The target was ribosomal protein L14E/L6E/L27E from Lachnospiraceae.

Target sequence, possibly a single domain of the protein: MLEIERGMVVKSLAGHDKTQLYVIISVEGEYVYLADGKCRTMDHLKKKKKKHIQLTSYVDEDIRLGGRIENSSIRKLLKSVAAKQELEIQS

Starting nanobody, numbered sequentially along the chain: QVKLQQSGGGLVQPGGSLRLSCAASESIASADAAGWYRQAPGNQRELVATIFRSGSTDYADSVKGRFTISRDNAKNTVYLQMNNLEPGDTAVYYCNLAFPLSGGDLRGYWGQGTQVTVSS

Co-folded model of the target and the binder:
Amino acid sequence: MLEIERGMVVKSLAGHDKTQLYVIISVEGEYVYLADGKCRTMDHLKKKKKKHIQLTSYVDEDIRLGGRIENSSIRKLLKSVAAKQELEIQS
Amino acid sequence: QVKLQQSGGGLVQPGGSLRLSCAASESIASADAAGWYRQAPGNQRELVATIFRSGSTDYADSVKGRFTISRDNAKNTVYLQMNNLEPGDTAVYYCNLAFPLSGGDLRGYWGQGTQVTVSS
């Protein structure tokens, strides 16, 4: 059973932002707090239920341990994950 | 517009203690989360501690067992008790409050920052 943890990269499963990538900043109960470093910065996080996200296999260890939360770092992380997922589809 | 006023920083020797305060201009009772972050020169801002409306807490691994976040809704204040301080804790500390909007959106507010310096 996978535990949902800070630093995991996820996709939205529902809403206006379906398929959008986020990184989990915090987990509390049945909710996750999400950022993308673009529209969802630390000033404007998105709260979703765990059932409305899909985990990817990618985790950022600095965020997991309570580190990096700068918008530019989050954008670079998510761009890298998106690129890796695109290569996986093509192979 | 919630304004956050921080206090309680300063210079302390290794092993010492400080208590940081973050007083809000409005009620914090409805905030989903309150947190403390820190940024040392040349580094990215990092999460230190979060306290949720439910009272549950989350800490960065580097501060577990040494730091304690708390909130006092009656005083509209969030605290960070820092014990057994180390030189690696030297940074500007920022508080943040996240208030719910609609549709799962949150609006975050930041304090002005307070310097903590741990030096012998």

Every structure and binding outcome described here was predicted, and nothing was measured.

The first step was A33F, in CDR1, and with it the binder was predicted to hold the target more avidly. The binder's Ala33 had made no steady contact, whereas Phe33 rested against the target's Tyr33 and Leu45, both on strands. Next door, the binder's Asp32 gained a hydrogen bond to that tyrosine. The ring probably covered a hydrophobic patch that a methyl group could not reach. This variant became the template, the design on which further mutations were made.

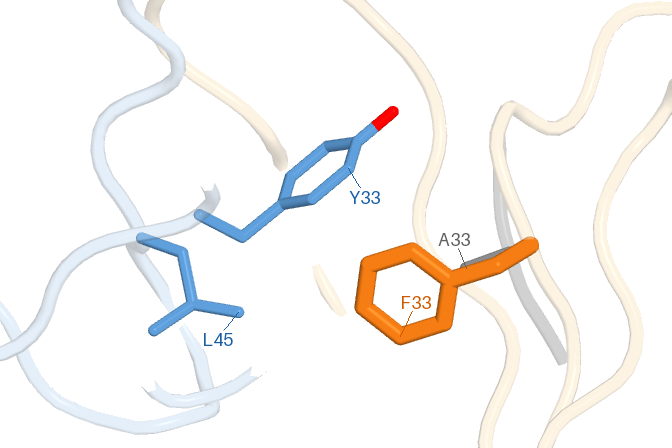
A33F beside the target's Tyr33 and Leu45, with the old side chain in gray, the new one in orange and target residues in blue. The close-ups each come from a single predicted structure, whose polar contacts are dashed; the discussion ignores those that don't recur across predictions.

The takeaway for D32L, also in CDR1, was that predicted binding deteriorated sharply. The template's Asp32 lay against the target's Tyr33, hydrogen-bonded to it and formed a salt bridge with the target's Lys47. With leucine, the binder could not be placed reliably. Leucine is similar in size but has no charge or hydrogen-bonding group, which suggested that this site needed polar chemistry. The template was kept.

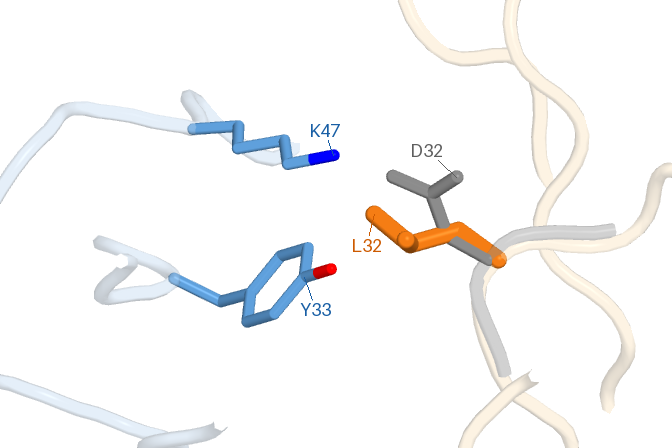
D32L overlaid on the template's pose, with the target's Tyr33 and Lys47.

When F33Y was made, the binder was expected to bind less well. The new tyrosine still met the target's Tyr33 and Leu45, but the binder's Asp32 lost its hydrogen bond. Farther away, the binder's Arg45 lost its backbone bond to the target's Ile69, and the binder's Leu47 left the target's Arg6. The added hydroxyl may have shifted the fit, and the template retained phenylalanine.

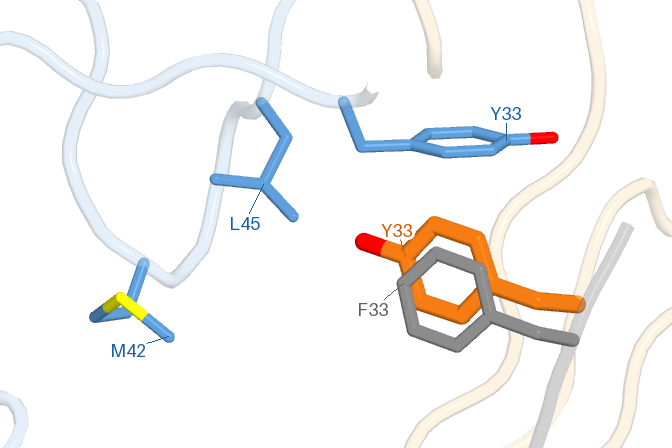
F33Y with the target's Tyr33, Met42 and Leu45.

For the D32G variant, expected binding was far weaker than the template's. Glycine removed the side chain that had engaged the target's Tyr33 and Lys47, and no dependable complex emerged. Since glycine adds no bulk, the missing carboxylate, perhaps along with a looser loop, was a likelier cause than crowding. The mutation was dropped.

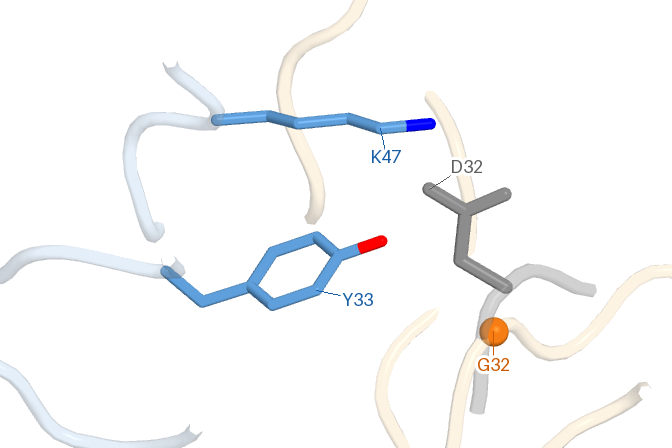
D32G with the target's Tyr33 and Lys47.

With D32Q/G103Q, the binder was predicted to bind much less avidly, and its position became uncertain. Glutamine can form hydrogen bonds but could not reproduce Asp32's salt bridge to the target's Lys47. The second mutation added a side chain in CDR3, where Gly103 had bonded through its backbone to the target's Lys46. Either could have been responsible, and neither was kept.

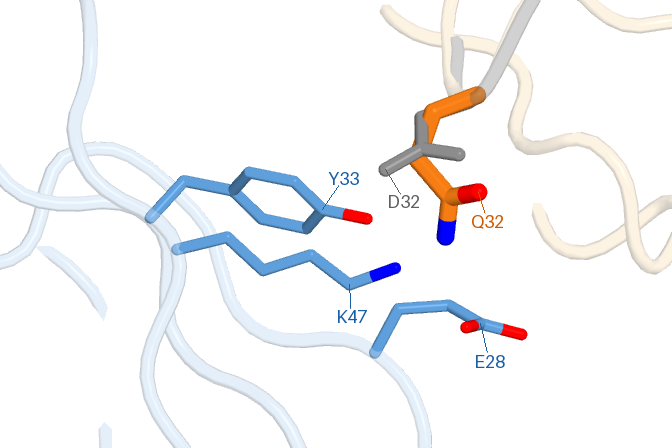
D32Q overlaid on the template's pose, with the target's Glu28, Tyr33 and Lys47.

The takeaway for G108N, in CDR3, was a steep fall in predicted binding. Gly108 had formed a backbone-to-backbone hydrogen bond with the target's Asp43, while asparagine only grazed Asp43 and His44. The binder's Asp32 gained a contact with the target's Lys47 but lost its hydrogen bond, and the binder's Phe33 and Tyr37 parted from the target's Leu45 and Met42, respectively. Asparagine may have been too large for the backbones to stay close. The template stood.

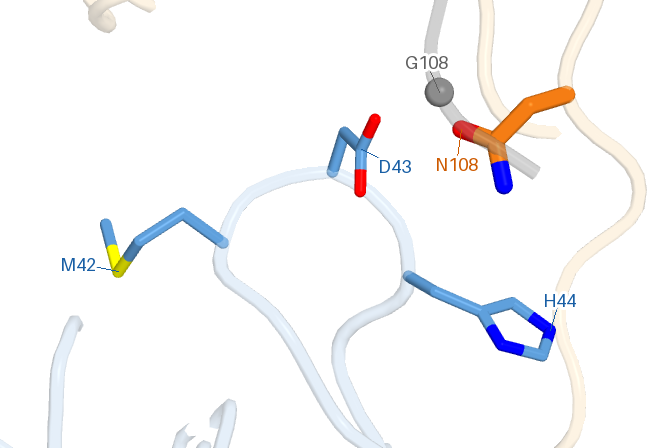
G108N with the target's Met42, Asp43 and His44.

When L106N was made, also in CDR3, the binder was expected to bind far worse. Leu106 had nestled against the target's Tyr33 and Leu45 while pairing with the backbone of Leu45. Asparagine gave no trustworthy binding mode. It could in principle make the same backbone bond, so the likely problem was a polar amide on a hydrophobic patch. Leucine stayed.

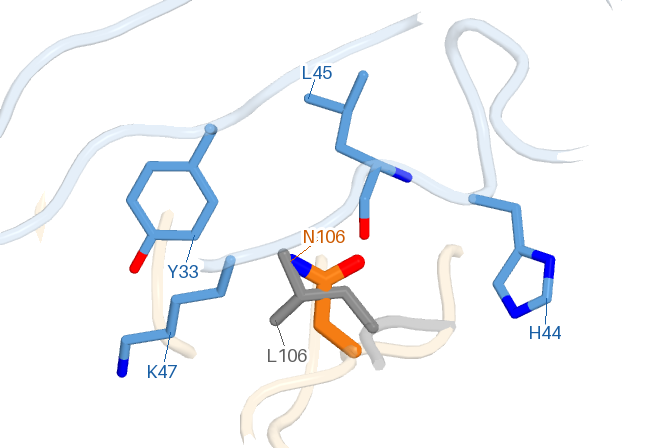
L106N with the target's Tyr33, His44, Leu45 and Lys47.

For the F33L/D105P variant, expected binding was weaker than the template's. The binder's Leu33 reached the target's Tyr33 but no longer its Leu45. In CDR3, Asp105 had formed salt bridges with the target's Arg40 and Lys46 and leaned on His44, whereas proline merely brushed Arg40, Leu45 and Lys46. The binder's Asp32 and Gly103 also lost their hydrogen bonds. Reduced hydrophobic cover, lost charge and a stiffer loop were all plausible causes, and the pair was discarded.

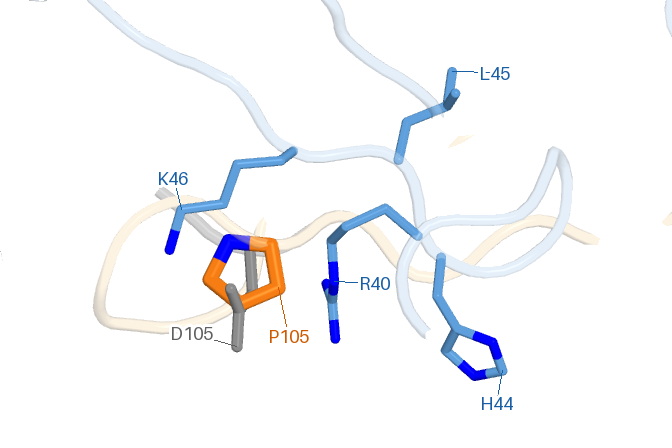
D105P with the target's Arg40, His44, Leu45 and Lys46.

With D105S alone, the binder was predicted to bind less avidly. Serine managed a hydrogen bond to the target's Arg40, but the salt bridges and the His44 contact disappeared, and the binder's Trp110 came away from the target's Met42. A neutral hydroxyl seemed only a partial substitute for a carboxylate between basic residues, so the template kept Asp105.

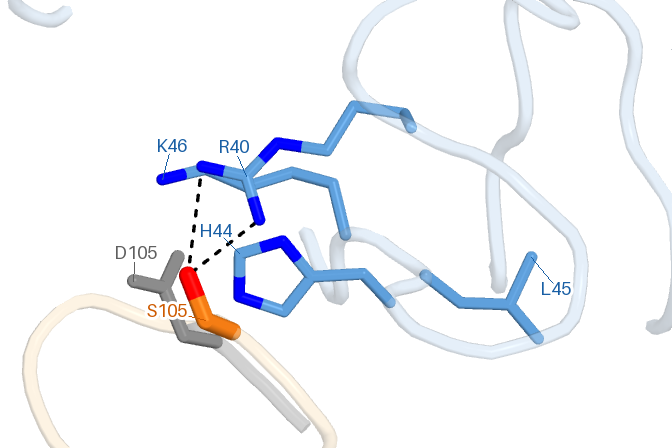
D105S with the target's Arg40, His44, Leu45 and Lys46.

The takeaway for F52M/G108D was that predicted binding deteriorated badly, with no reliable placement of the binder. Phe52, in CDR2, had lain across the target's Ser26, Glu28 and Tyr33, a strand surface that flexible methionine might cover less well. Aspartate at binder position 108 would have brought both bulk and a like charge near the target's Asp43. The effects could not be separated, and both mutations were set aside.

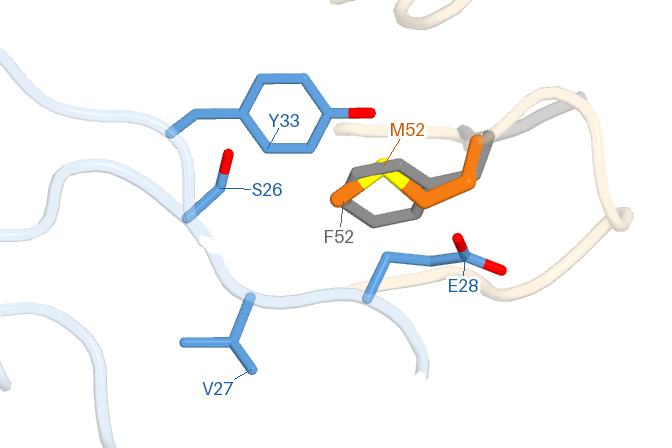
F52M overlaid on the template's pose, with the target's Ser26, Val27, Glu28 and Tyr33.

When F52I/D105S was made, the binder was expected to bind far worse, and the complex was too uncertain to interpret. D105S alone had given up its salt bridges with a milder penalty, so isoleucine probably added to the damage. Its branched side chain, though hydrophobic, lacks the flat face that Phe52 had presented to the target's strands. The template was unchanged.

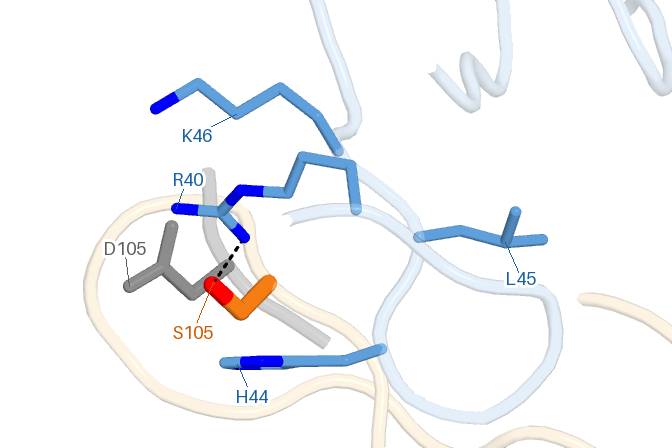
D105S, from the F52I/D105S variant, with the target's Arg40, His44, Leu45 and Lys46.

For the F52Y/Y59P variant, both mutations in CDR2, expected binding was much weaker than the template's. The binder's Tyr52 still contacted the target's Ser26 and Glu28 and added a hydrogen bond to the backbone of Val27, but it lost the target's Tyr33. Binder position 59 only skimmed the target's Arg6 before and after, yet the nearby Asp61 lost its backbone bond to the target's Leu65. Proline may have distorted that stretch of the binder, so the blame could not be pinned on Tyr52. Neither mutation was kept.

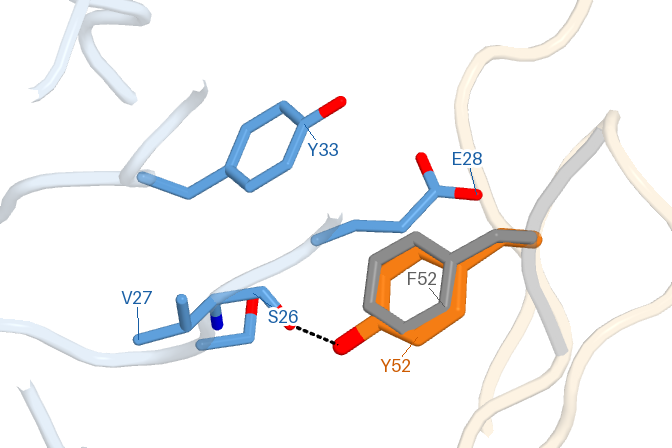
F52Y with the target's Ser26, Val27, Glu28 and Tyr33.

With F52D, the binder was predicted to bind far less avidly and had no well-defined position. This step isolated binder position 52. Aspartate removed the ring that had covered the target's Ser26, Glu28 and Tyr33, and it probably repelled Glu28 as well. Phenylalanine remained in the template.

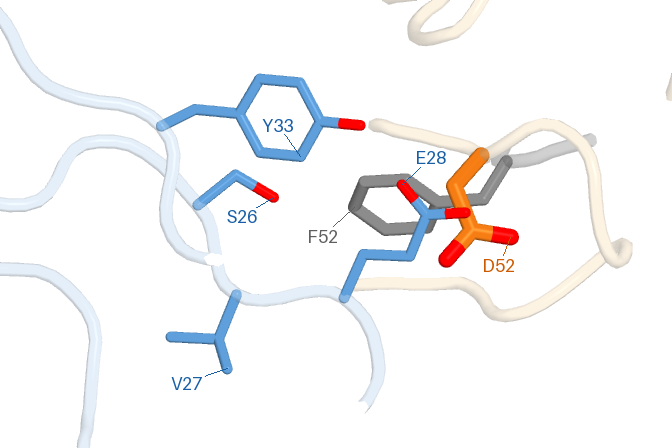
F52D with the target's Ser26, Val27, Glu28 and Tyr33.

The takeaway for A98Y/G108A, both in CDR3, was that predicted binding improved. Ala98 had made no lasting contact, but Tyr98 rested on the target's Leu45 and hydrogen-bonded to the backbone of Met42. Ala108 preserved the backbone bond to the target's Asp43 and also nestled against that residue, suggesting room for a methyl group where asparagine had fitted poorly. The binder's Phe33 and Leu106 picked up contacts with the target's Ser26 and Lys47, respectively, while the binder's Tyr37 and Trp110 drew away from Met42. Neither mutation was tested alone, so the credit belonged to the pair. This variant became the new template.

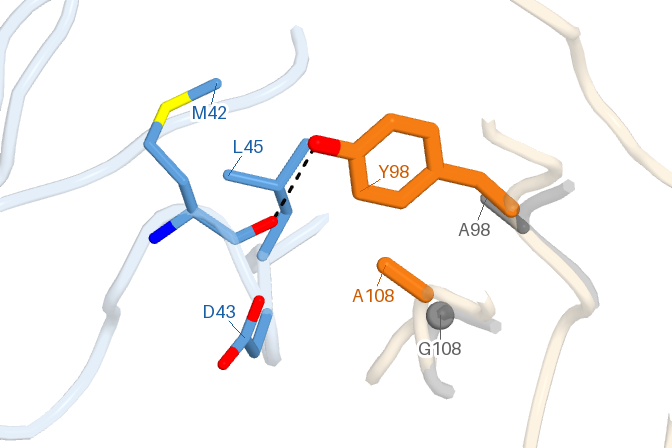
A98Y and G108A with the target's Met42, Asp43 and Leu45.

When S30R was made, in CDR1, the binder was expected to bind about equally well. Neither serine nor arginine made a steady contact with the target, so the added length and charge apparently had nothing to act on. The template kept Ser30.

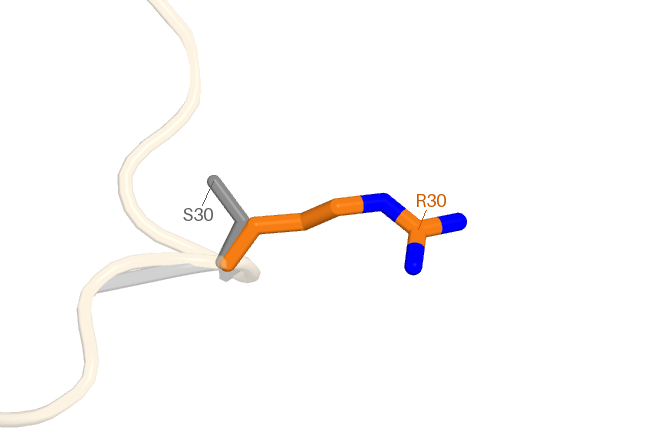
S30R, with no target residue close enough to be drawn.

For the F52H/L106W variant, expected binding was far weaker than the template's, and no credible complex formed in the prediction. The binder's Phe52 and Leu106 had both touched the target's Tyr33, with Leu106 also contacting Lys47 and the backbone of Leu45. Histidine is smaller and more polar than phenylalanine, and tryptophan may have been too bulky for leucine's place. Either could have upset the fit, and both were rejected.

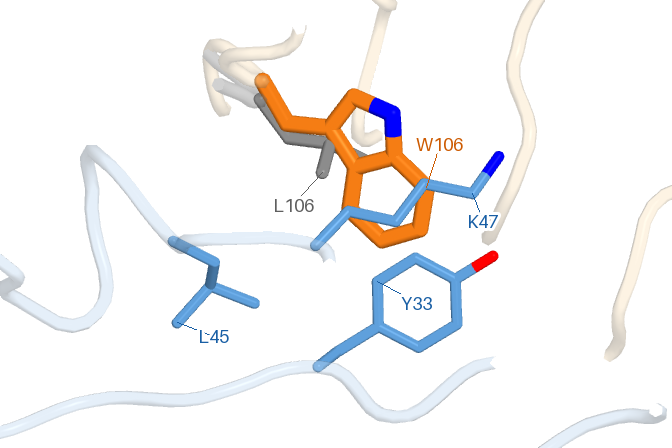
L106W overlaid on the template's pose, with the target's Tyr33, Leu45 and Lys47.

With D32Y, the binder was predicted to bind much less avidly, and it adopted a different pose. Where Asp32 had engaged the target's Tyr33 and Lys47, the binder's Tyr32 lay against the target's Met42 and Asp43 and hydrogen-bonded to Asp43. These contacts belonged to another arrangement and did not add to the original interface. As with the other replacements for Asp32, losing the carboxylate may have removed an anchor. The template was retained.

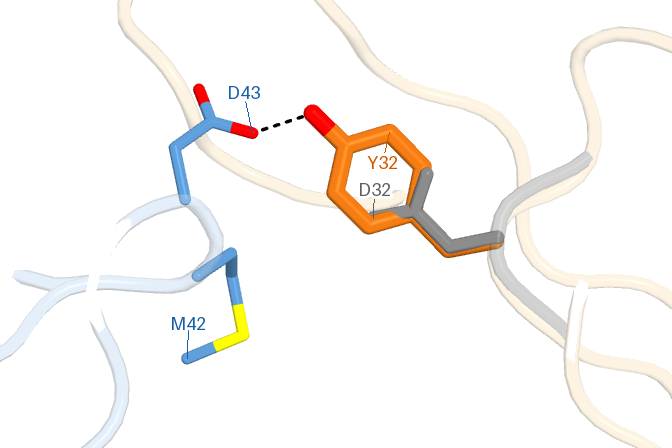
D32Y with the target's Met42 and Asp43, the template binder overlaid on the new pose.

The best design overall carried A33F/A98Y/G108A. It was predicted to bind far better than the starting nanobody, although confidence in its modelled interface was only moderate.

Final sequence: QVKLQQSGGGLVQPGGSLRLSCAASESIASADFAGWYRQAPGNQRELVATIFRSGSTDYADSVKGRFTISRDNAKNTVYLQMNNLEPGDTAVYYCNLYFPLSGGDLRAYWGQGTQVTVSS

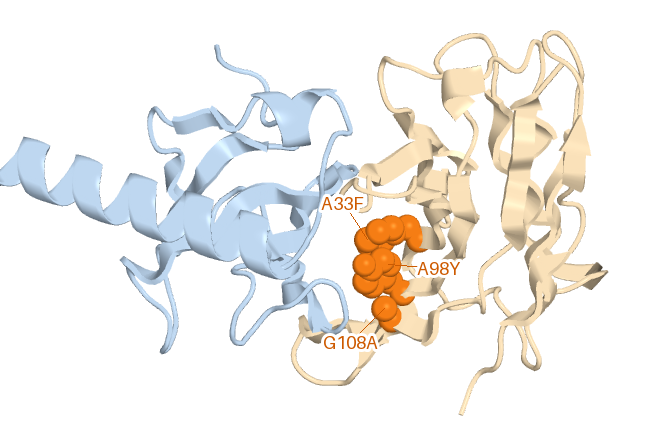
The whole final complex, with the target in pale blue, the binder in pale orange and the side chains that differ from the start as orange spheres.

The predictions favored hydrophobic cover over the target's Tyr33, Leu45 and neighboring strand surface, supplied by the binder's Phe33, Phe52 and Leu106. Beside this patch they favored aspartates at binder positions 32 and 105, the first facing the target's Lys47 and Tyr33 and the second its Arg40 and Lys46. They also favored close backbone pairing between CDR3 and the target's Asp43 to Lys47 stretch, with a small residue at binder position 108, and Tyr98 with Ala108 was the best combination tried there.

Other binder contacts were never mutated, so their preferences remained unknown. These included Ser54 with the target's Glu28, Asp58 with its Arg6, and framework residues 44 to 47, 60 and 61 along its Leu65 to Ser73 region. Within the binder positions explored, the predictions argued against removing either aspartate, putting polar side chains at 52 or 106, adding a hydroxyl to Phe33, or going beyond alanine in size at 108.